# Mutating a minibinder against a peptidase M23 domain

A phenylalanine on a loop is the landmark of this site on a peptidase M23 domain-containing protein. Beside the loop lie strands bearing arginine, glutamate and lysine side chains.

Target sequence: MNTAKLTSPTGLGIRNDPAGSGNYGAPRGKRRHNGIDFLCTPGQTVRCPVALGRVIREARPYAHDFKYSGLVIQGKHLAIKIFYLDPWPGIIGTVVKRGDPIGIAQDIREKYNGSMEAHIHLAIFSFNPELILQKEI

Starting minibinder, 87 residues: MKYSEIEEEAKKNGLELKVVRKVGKNIFWIFRDKNGLYELIIENEDGELDVDKNFTKKELIEELKPLALYYDKEQVEKVIKEFEKVQ

This is the structural model for those sequences.
């Protein structure tokens, strides 16, 4: 269903570098990756990946480092958390549609000393299960 | 309850800690900013923060009340009661 589909917020692919794969479910030590890491060019416009949603609040990935930020966006069928962007001015509380600017990509490489490529992290934390409900035979 | 790294980072950003309490697996943080307005920050067990800003004291009390439906009611009520005492 198109309204439940996601698009890349950067227009770029999923990262795969020596620090790991950006694919959902990729190993992260004892945990699995809970979202998708899309490659980004730091400073690029980050765009809404859901068909329609309300920007609910700021979300930060690190309690110890407020430099890095992100957003919670609530759509009809899914809610997402998206990290490593500076929120667009005045965006909180607004309605956004697919492709609308929502922020400016940060450079997460500045935090990590290694081979991790710059990226935007996107996770779904709420999903309408009726969309994948199997019909009875 | 031991204060976490967030208190030090918040202080660097001009925020003054007013309330900190565990609510289930989360930690509720209430800070006062330089303008005398309040921020509610909910820290999850993974260390990610949900940030709601720019409340007056009265506004934040009203925002906290419905959270008792989604979080442990008694623990949310303790956050509210403690925040009500903040001057």

The binder's first helix lay against the target loop around F66, while its fourth strand paired with the target backbone at E58, R60 and A63. A script chose binder mutations and tried them on the working design, the best so far. Every structure and binding effect here was computed, so each is a plausible guess and none is a measurement.

## Trial 1: N13->H, G47->D

N13 rested on target F66, and G47 shared a backbone hydrogen bond with target A63. The predicted affinity conferred by the pair exceeded that of the starting design, and both were carried forward. H13 and D47 kept the same contacts, leaving the gain unexplained.

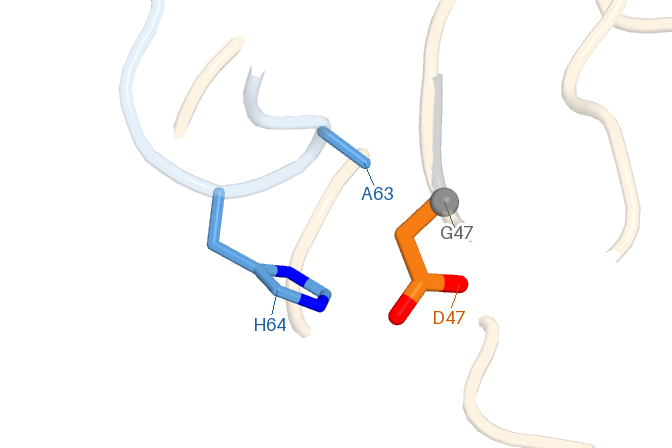
G47->D beside target A63 and H64, with the old side chain gray, the new one orange and target residues blue. Dashes in these pictures mark polar contacts in a single prediction; the description keeps to bonds found in a majority of the models.

## Trial 2: E9->Q, L49->Y

E9 lay against target H64, D65 and F66 and hydrogen-bonded to the F66 backbone. L49 paired with the backbone of target R60 and nestled among R60, A63 and F66. The variant was predicted to be strongly affinity-lowering. No reliable binding pose emerged. Tyrosine may have been too bulky, or glutamine a poorer hydrogen-bond acceptor.

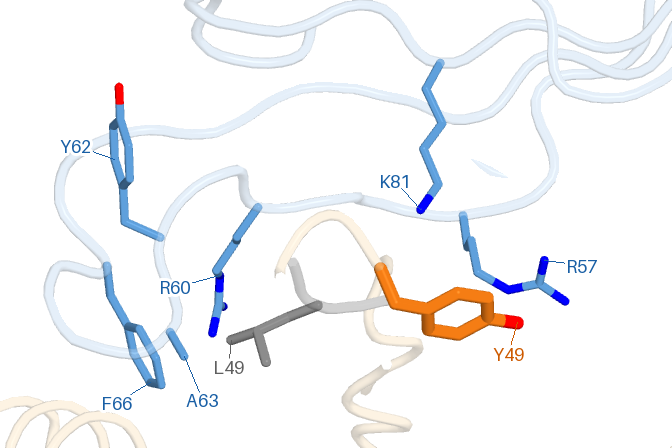
L49->Y overlaid on the earlier pose, near target R60, A63 and F66.

## Trial 3: E9->D, E48->V

E9 reached the target's F66 backbone, while E48 formed a salt bridge with target K81 and touched F83. In this variant, the modelled bond with the target was far weaker than in the working design. The binder's placement became uncertain. Aspartate keeps the charge but shortens the reach, and valine cannot form a salt bridge, so either could have been responsible.

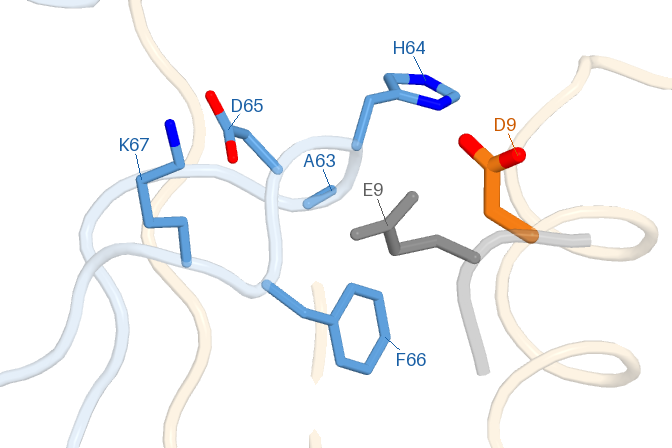
E9->D beside target H64, D65 and F66.

## Trial 4: E5->N, E9->K, L49->W

E5 touched and hydrogen-bonded to target H64, E9 lay along the same loop, and L49 sat against target F66. With these mutations, recognition of the target was expected to deteriorate sharply. No dependable complex was found. Shortening, charge reversal and added bulk came together and could not be separated.

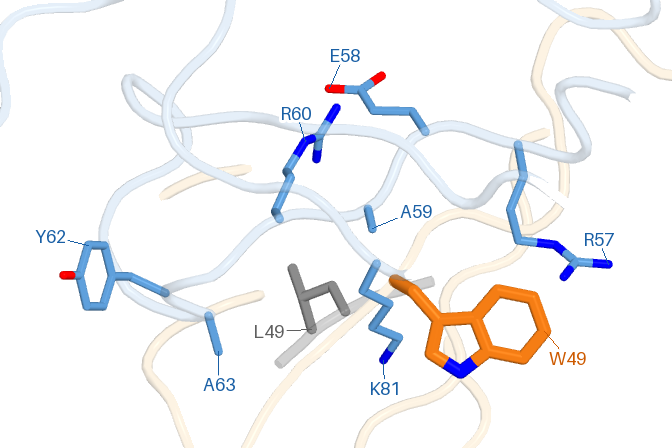
L49->W overlaid on the earlier pose, near target R60, Y62 and A63.

## Trial 5: E9->R

E9 bonded to the target's F66 backbone but sat close to the like charge of target D65. The predicted affinity conferred by arginine trailed far behind that of the working design. This mutation alone left the pose unresolved. Glutamate's length and hydrogen-bond acceptance probably mattered more than any repulsion from D65.

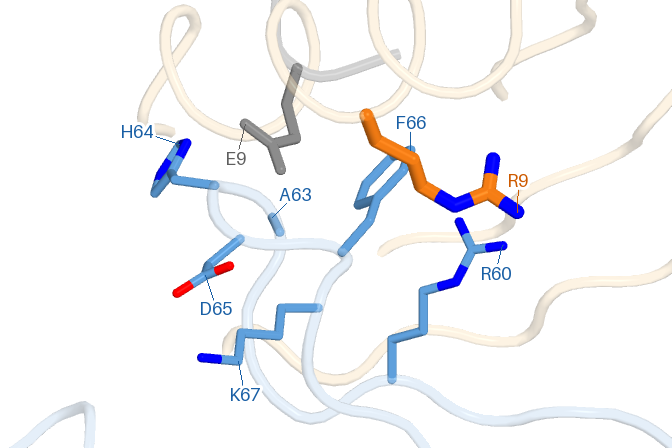
E9->R overlaid on the earlier pose, near target H64, D65 and F66.

## Trial 6: E5->M, L49->F

E5 bonded to target H64, and L49 fitted among target R60, A63 and F66. The variant was computed to be severely affinity-lowering. It had no trustworthy pose. Every aromatic tried at position 49 had accompanied a large loss, suggesting limited room, although none was tested alone.

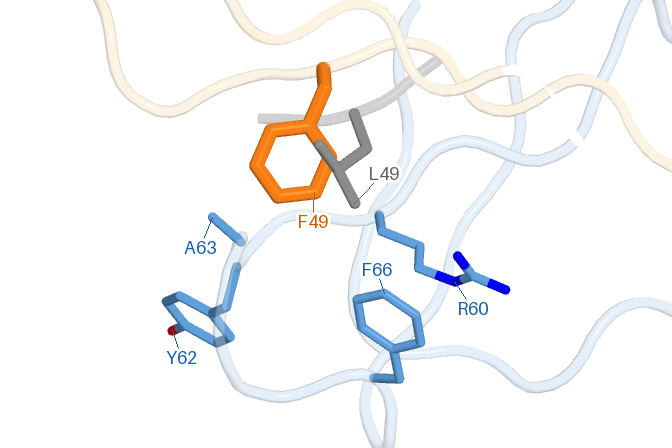
L49->F among target R60, Y62, A63 and F66.

## Trial 7: I41->P

I41, in the third strand, only grazed target R60 and F66. In the proline variant, the predicted bond with the target was much weaker than in the working design. The binder could not be placed reliably. Proline lacks a backbone NH and probably disrupted the sheet supporting the binding strand.

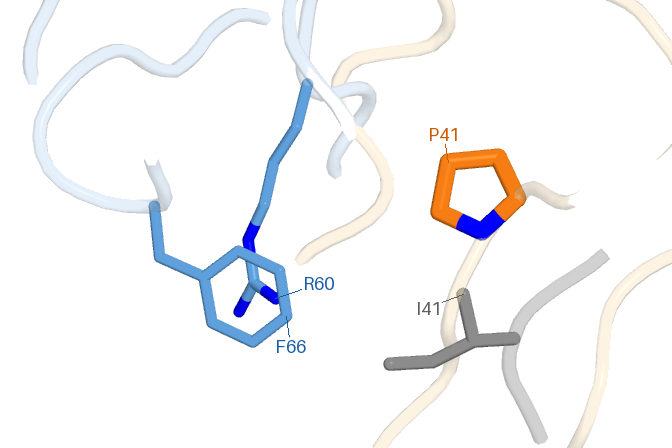
I41->P overlaid on the earlier pose, near target R60 and F66.

## Trial 8: E5->A, L49->I, D52->Y

E5 bonded to target H64, L49 lay against the target loop, and D52 formed a salt bridge with target R57. With all three replaced, recognition was predicted to deteriorate. I49 kept leucine's contacts, while A5 and Y52 still touched their partners but lost the polar bonds. Those losses may have outweighed new binder contacts from E43, D47 and D50 to target A63, H64 and R57, respectively.

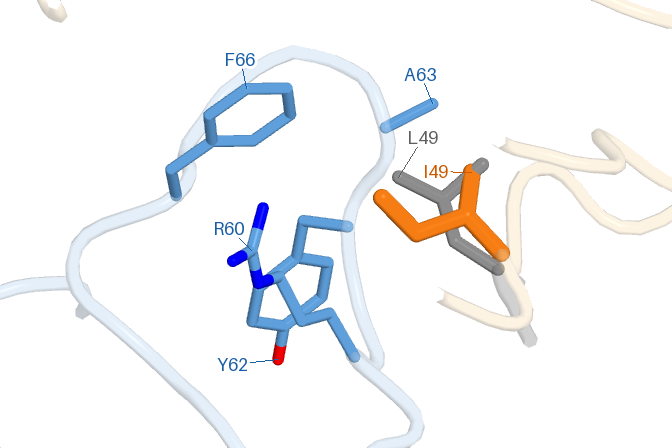
L49->I among target R60, Y62, A63 and F66.

## Trial 9: A10->P

A10, in the first helix, rested on target F66. The modelled affinity conferred by proline trailed that of the working design. P10 still touched F66, but binder I6 no longer did, suggesting that proline had distorted the helix.

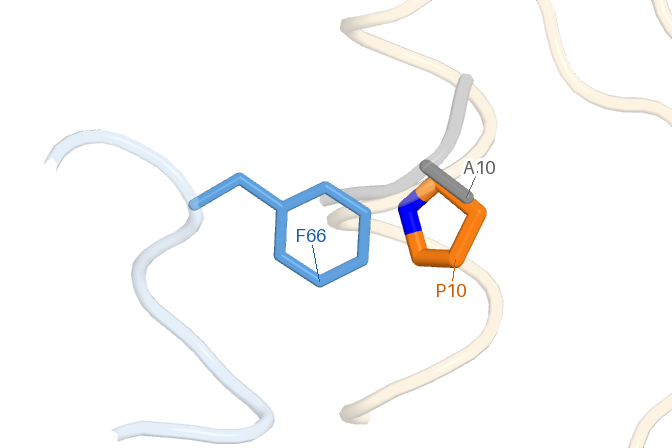
A10->P beside target F66.

## Trial 10: W29->Y, D50->E, E63->L

D50 touched target R57 and formed a salt bridge with target K81, whereas W29 and E63 had no lasting target contact. The variant was predicted to be affinity-enhancing and became the working design. E50 bridged both R57 and K81 and reached target V72, although binder V51 stopped packing against target E58. Glutamate's extra length offered a plausible explanation, but the other mutations may have contributed.

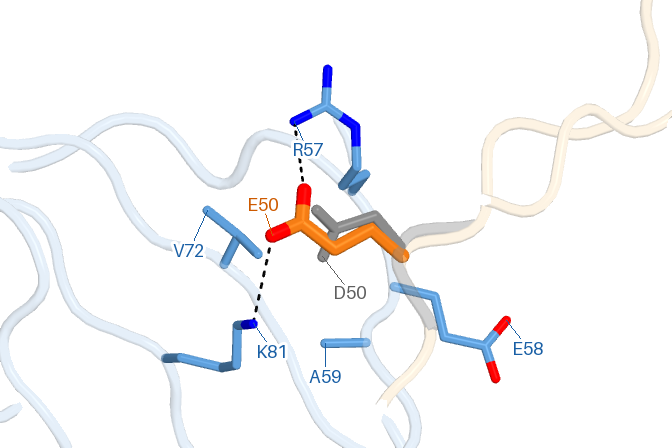
D50->E among target R57, V72 and K81.

## Trial 11: E5->Q, V51->Y

E5 bonded to target H64, while V51 paired with the backbone of target E58 and touched R60. In this variant, the computed bond with the target was far weaker than in the working design. No convincing pose remained. Tyrosine may have crowded the paired strands, though losing the charge at position 5 could also have mattered.

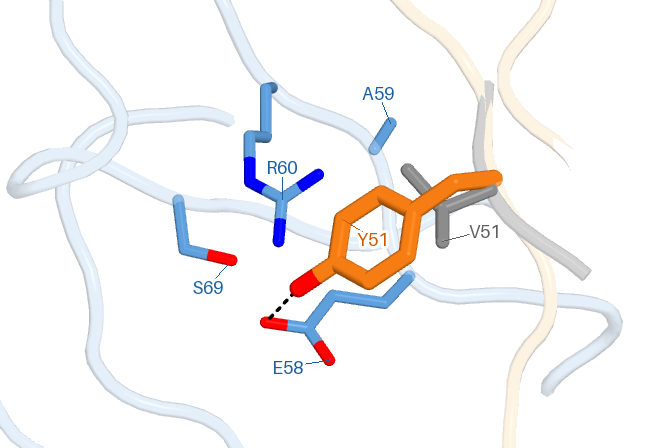
V51->Y near target E58, A59 and R60.

## Trial 12: K2->D

K2, just before the first helix, had no steady contact with the target. With aspartate there, recognition was expected to improve, and the mutation was kept. D2 made no steady contact either, so any benefit was presumably indirect. Aspartate often stabilizes the start of a helix.

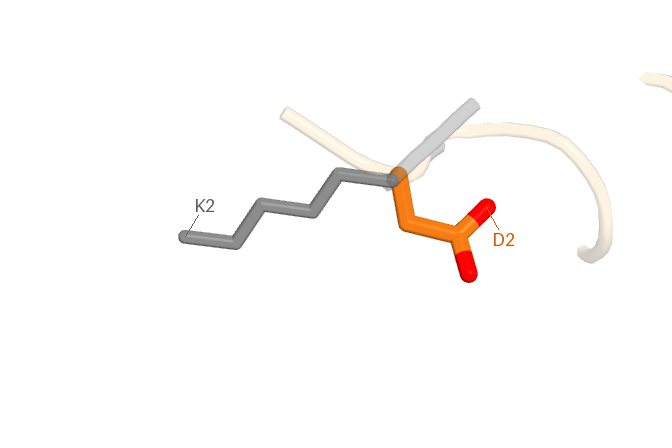
K2->D, with no target residue close enough to draw.

## Trial 13: D47->L, V51->H, D52->E

D47 and V51 made backbone bonds with target A63 and E58, respectively, and D52 formed a salt bridge with target R57. The predicted affinity conferred by these mutations fell far below that of the working design. The pose became uncertain. A ring had again replaced the strand-favoring V51, but its share of the loss was unknown.

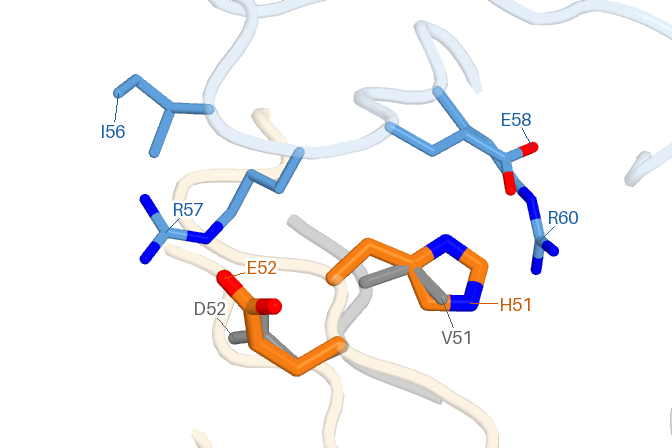
V51->H and D52->E overlaid on the earlier pose, near target R57, E58 and R60.

## Trial 14: I6->Y, H13->F, L49->N

All three original residues touched target F66. I6 also met target A63 and H64, and L49 paired with target R60. The variant was predicted to be strongly affinity-lowering. The binder shifted, and N49 bonded to the A63 backbone in place of R60. Y6 and F13 lay against the loop and other contacts formed, but binder E9 lost its bond to F66. The new contacts apparently could not replace the original anchors.

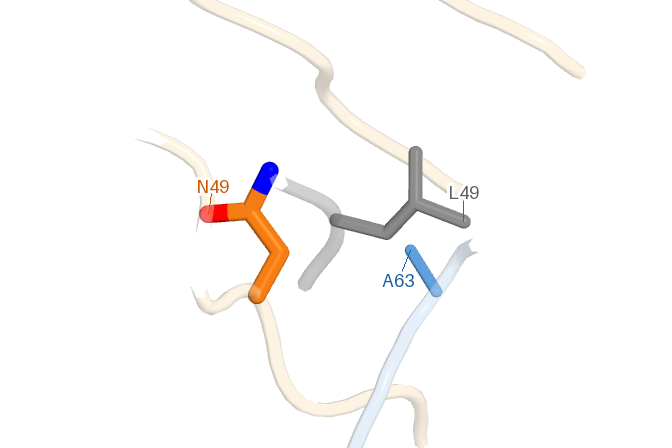
L49->N near target A63, with the old binder overlaid on the new pose.

## Trial 15: I6->T, E7->I

I6 lay against target A63 and F66, with a backbone hydrogen bond to H64, while E7 had no regular partner on the target. In this variant, the modelled bond with the target was about as strong as in the working design, which was retained. T6 gave up the packing but hydrogen-bonded to H64, perhaps an even trade. I7 stayed out of the interface.

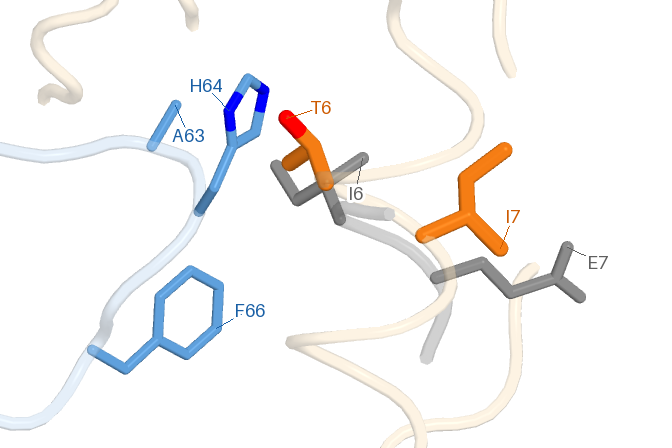
I6->T and E7->I near target A63, H64 and F66.

## Trial 16: I6->T, I41->M, E43->Q

I6 lay along the target loop, I41 brushed target R60 and F66, and E43 touched target A63. With these mutations, recognition was predicted to improve, and all three were carried forward. T6 hydrogen-bonded to H64 and the A63 backbone, M41 settled against F66, and Q43 kept its A63 contact. Flexible methionine may have supplied the packing that threonine gave up, though no mutation was isolated.

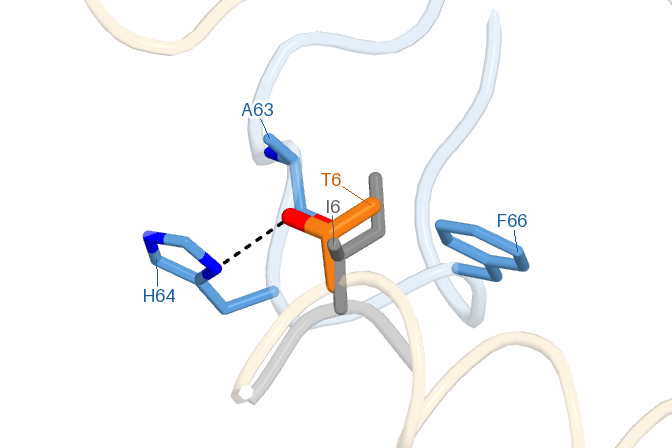
I6->T beside target A63, H64 and F66.

## Trial 17: Y38->F, Y70->K, Q75->D

None of these binder residues had a persistent target contact. The computed affinity conferred by the replacements roughly equalled that of the working design, and they were not kept. They too stayed clear of the target, which probably explained the tolerance.

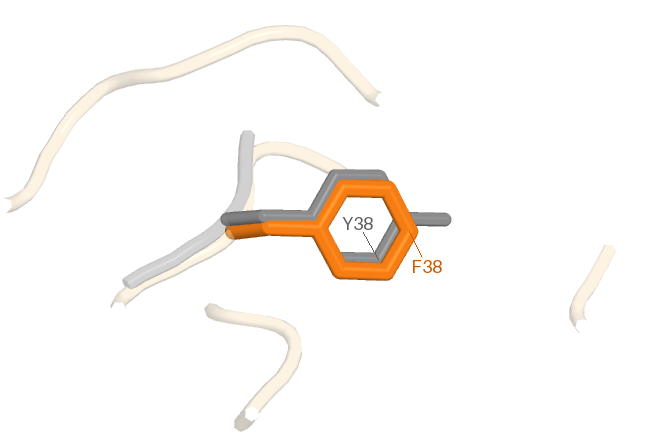
Y38->F, with no target residue close enough to draw.

## Trial 18: E7->I, E84->K

Neither E7 in the first helix nor E84 in the third steadily touched the target. The variant was predicted to be affinity-preserving, and the working design stood. Neither replacement gained a contact, so even the charge reversal seemed to matter little.

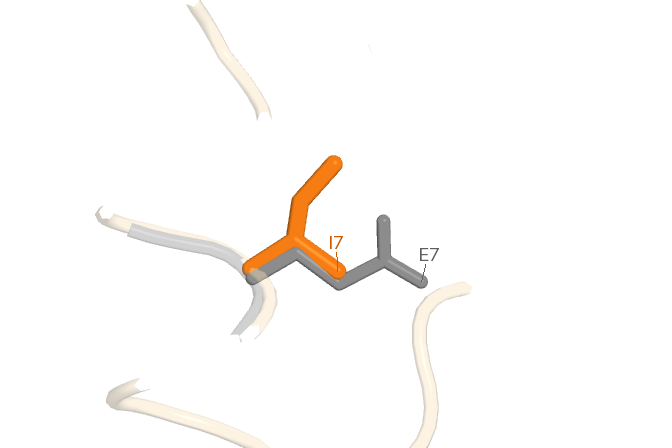
E7->I, with no target residue close enough to draw.

## Trial 19: D2->A, E5->K, D52->I

D2 lay outside the interface, E5 touched target H64, and D52 formed a salt bridge with target R57. In this variant, the predicted bond with the target was far weaker than in the working design. A2 made no steady contact and K5 still touched H64, but I52 only skimmed R57. Binder E50 lost target V72, while V51 regained packing on target E58. The missing salt bridge and the removal of the helpful D2 were both plausible causes.

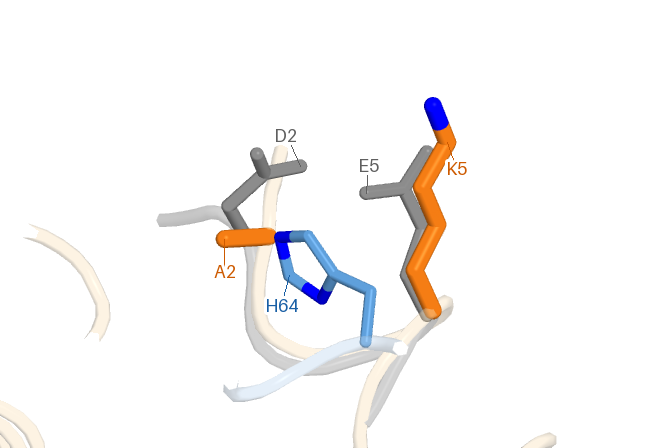
E5->K and D2->A, with target H64.

## What this target wants

The best design came from trial 16 and was predicted to bind far better than the starting design, with a confidently modelled interface. It carried K2->D, I6->T, N13->H, W29->Y, I41->M, E43->Q, G47->D, D50->E and E63->L.

Final sequence: MDYSETEEEAKKHGLELKVVRKVGKNIFYIFRDKNGLYELMIQNEDDELEVDKNFTKKELIELLKPLALYYDKEQVEKVIKEFEKVQ

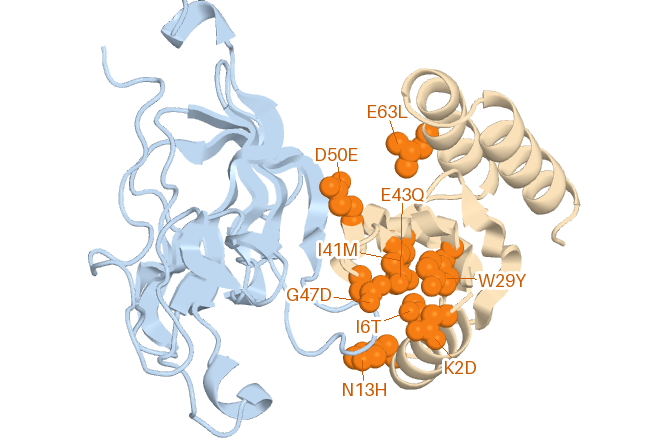
The final complex, with the target pale blue, the binder pale orange and side chains that differ from the start as orange spheres.

The predictions favored a binder strand whose positions 47, 49 and 51 paired with the backbone of target A63, R60 and E58, with moderately sized aliphatic side chains at L49 and V51. They also favored complementary charges along that strand: acidic E48, E50 and D52 facing target K81 and R57, and basic K53 facing target E58.

At the target loop, the preferred design surrounded F66 with binder A10, H13, M41 and L49. Binder E9 bonded to the F66 backbone, small polar T6 bonded to target A63 and H64, and E5 rested on H64. Outside the interface, aspartate was favored over lysine at position 2.

The clearest changes to avoid, each tested alone, were arginine at position 9 and proline at 10 or 41. The predictions also disfavored other replacements of E5 or E9, rings at 49 or 51, and loss of the acids at 48 or 52, though that evidence came only from combined mutations.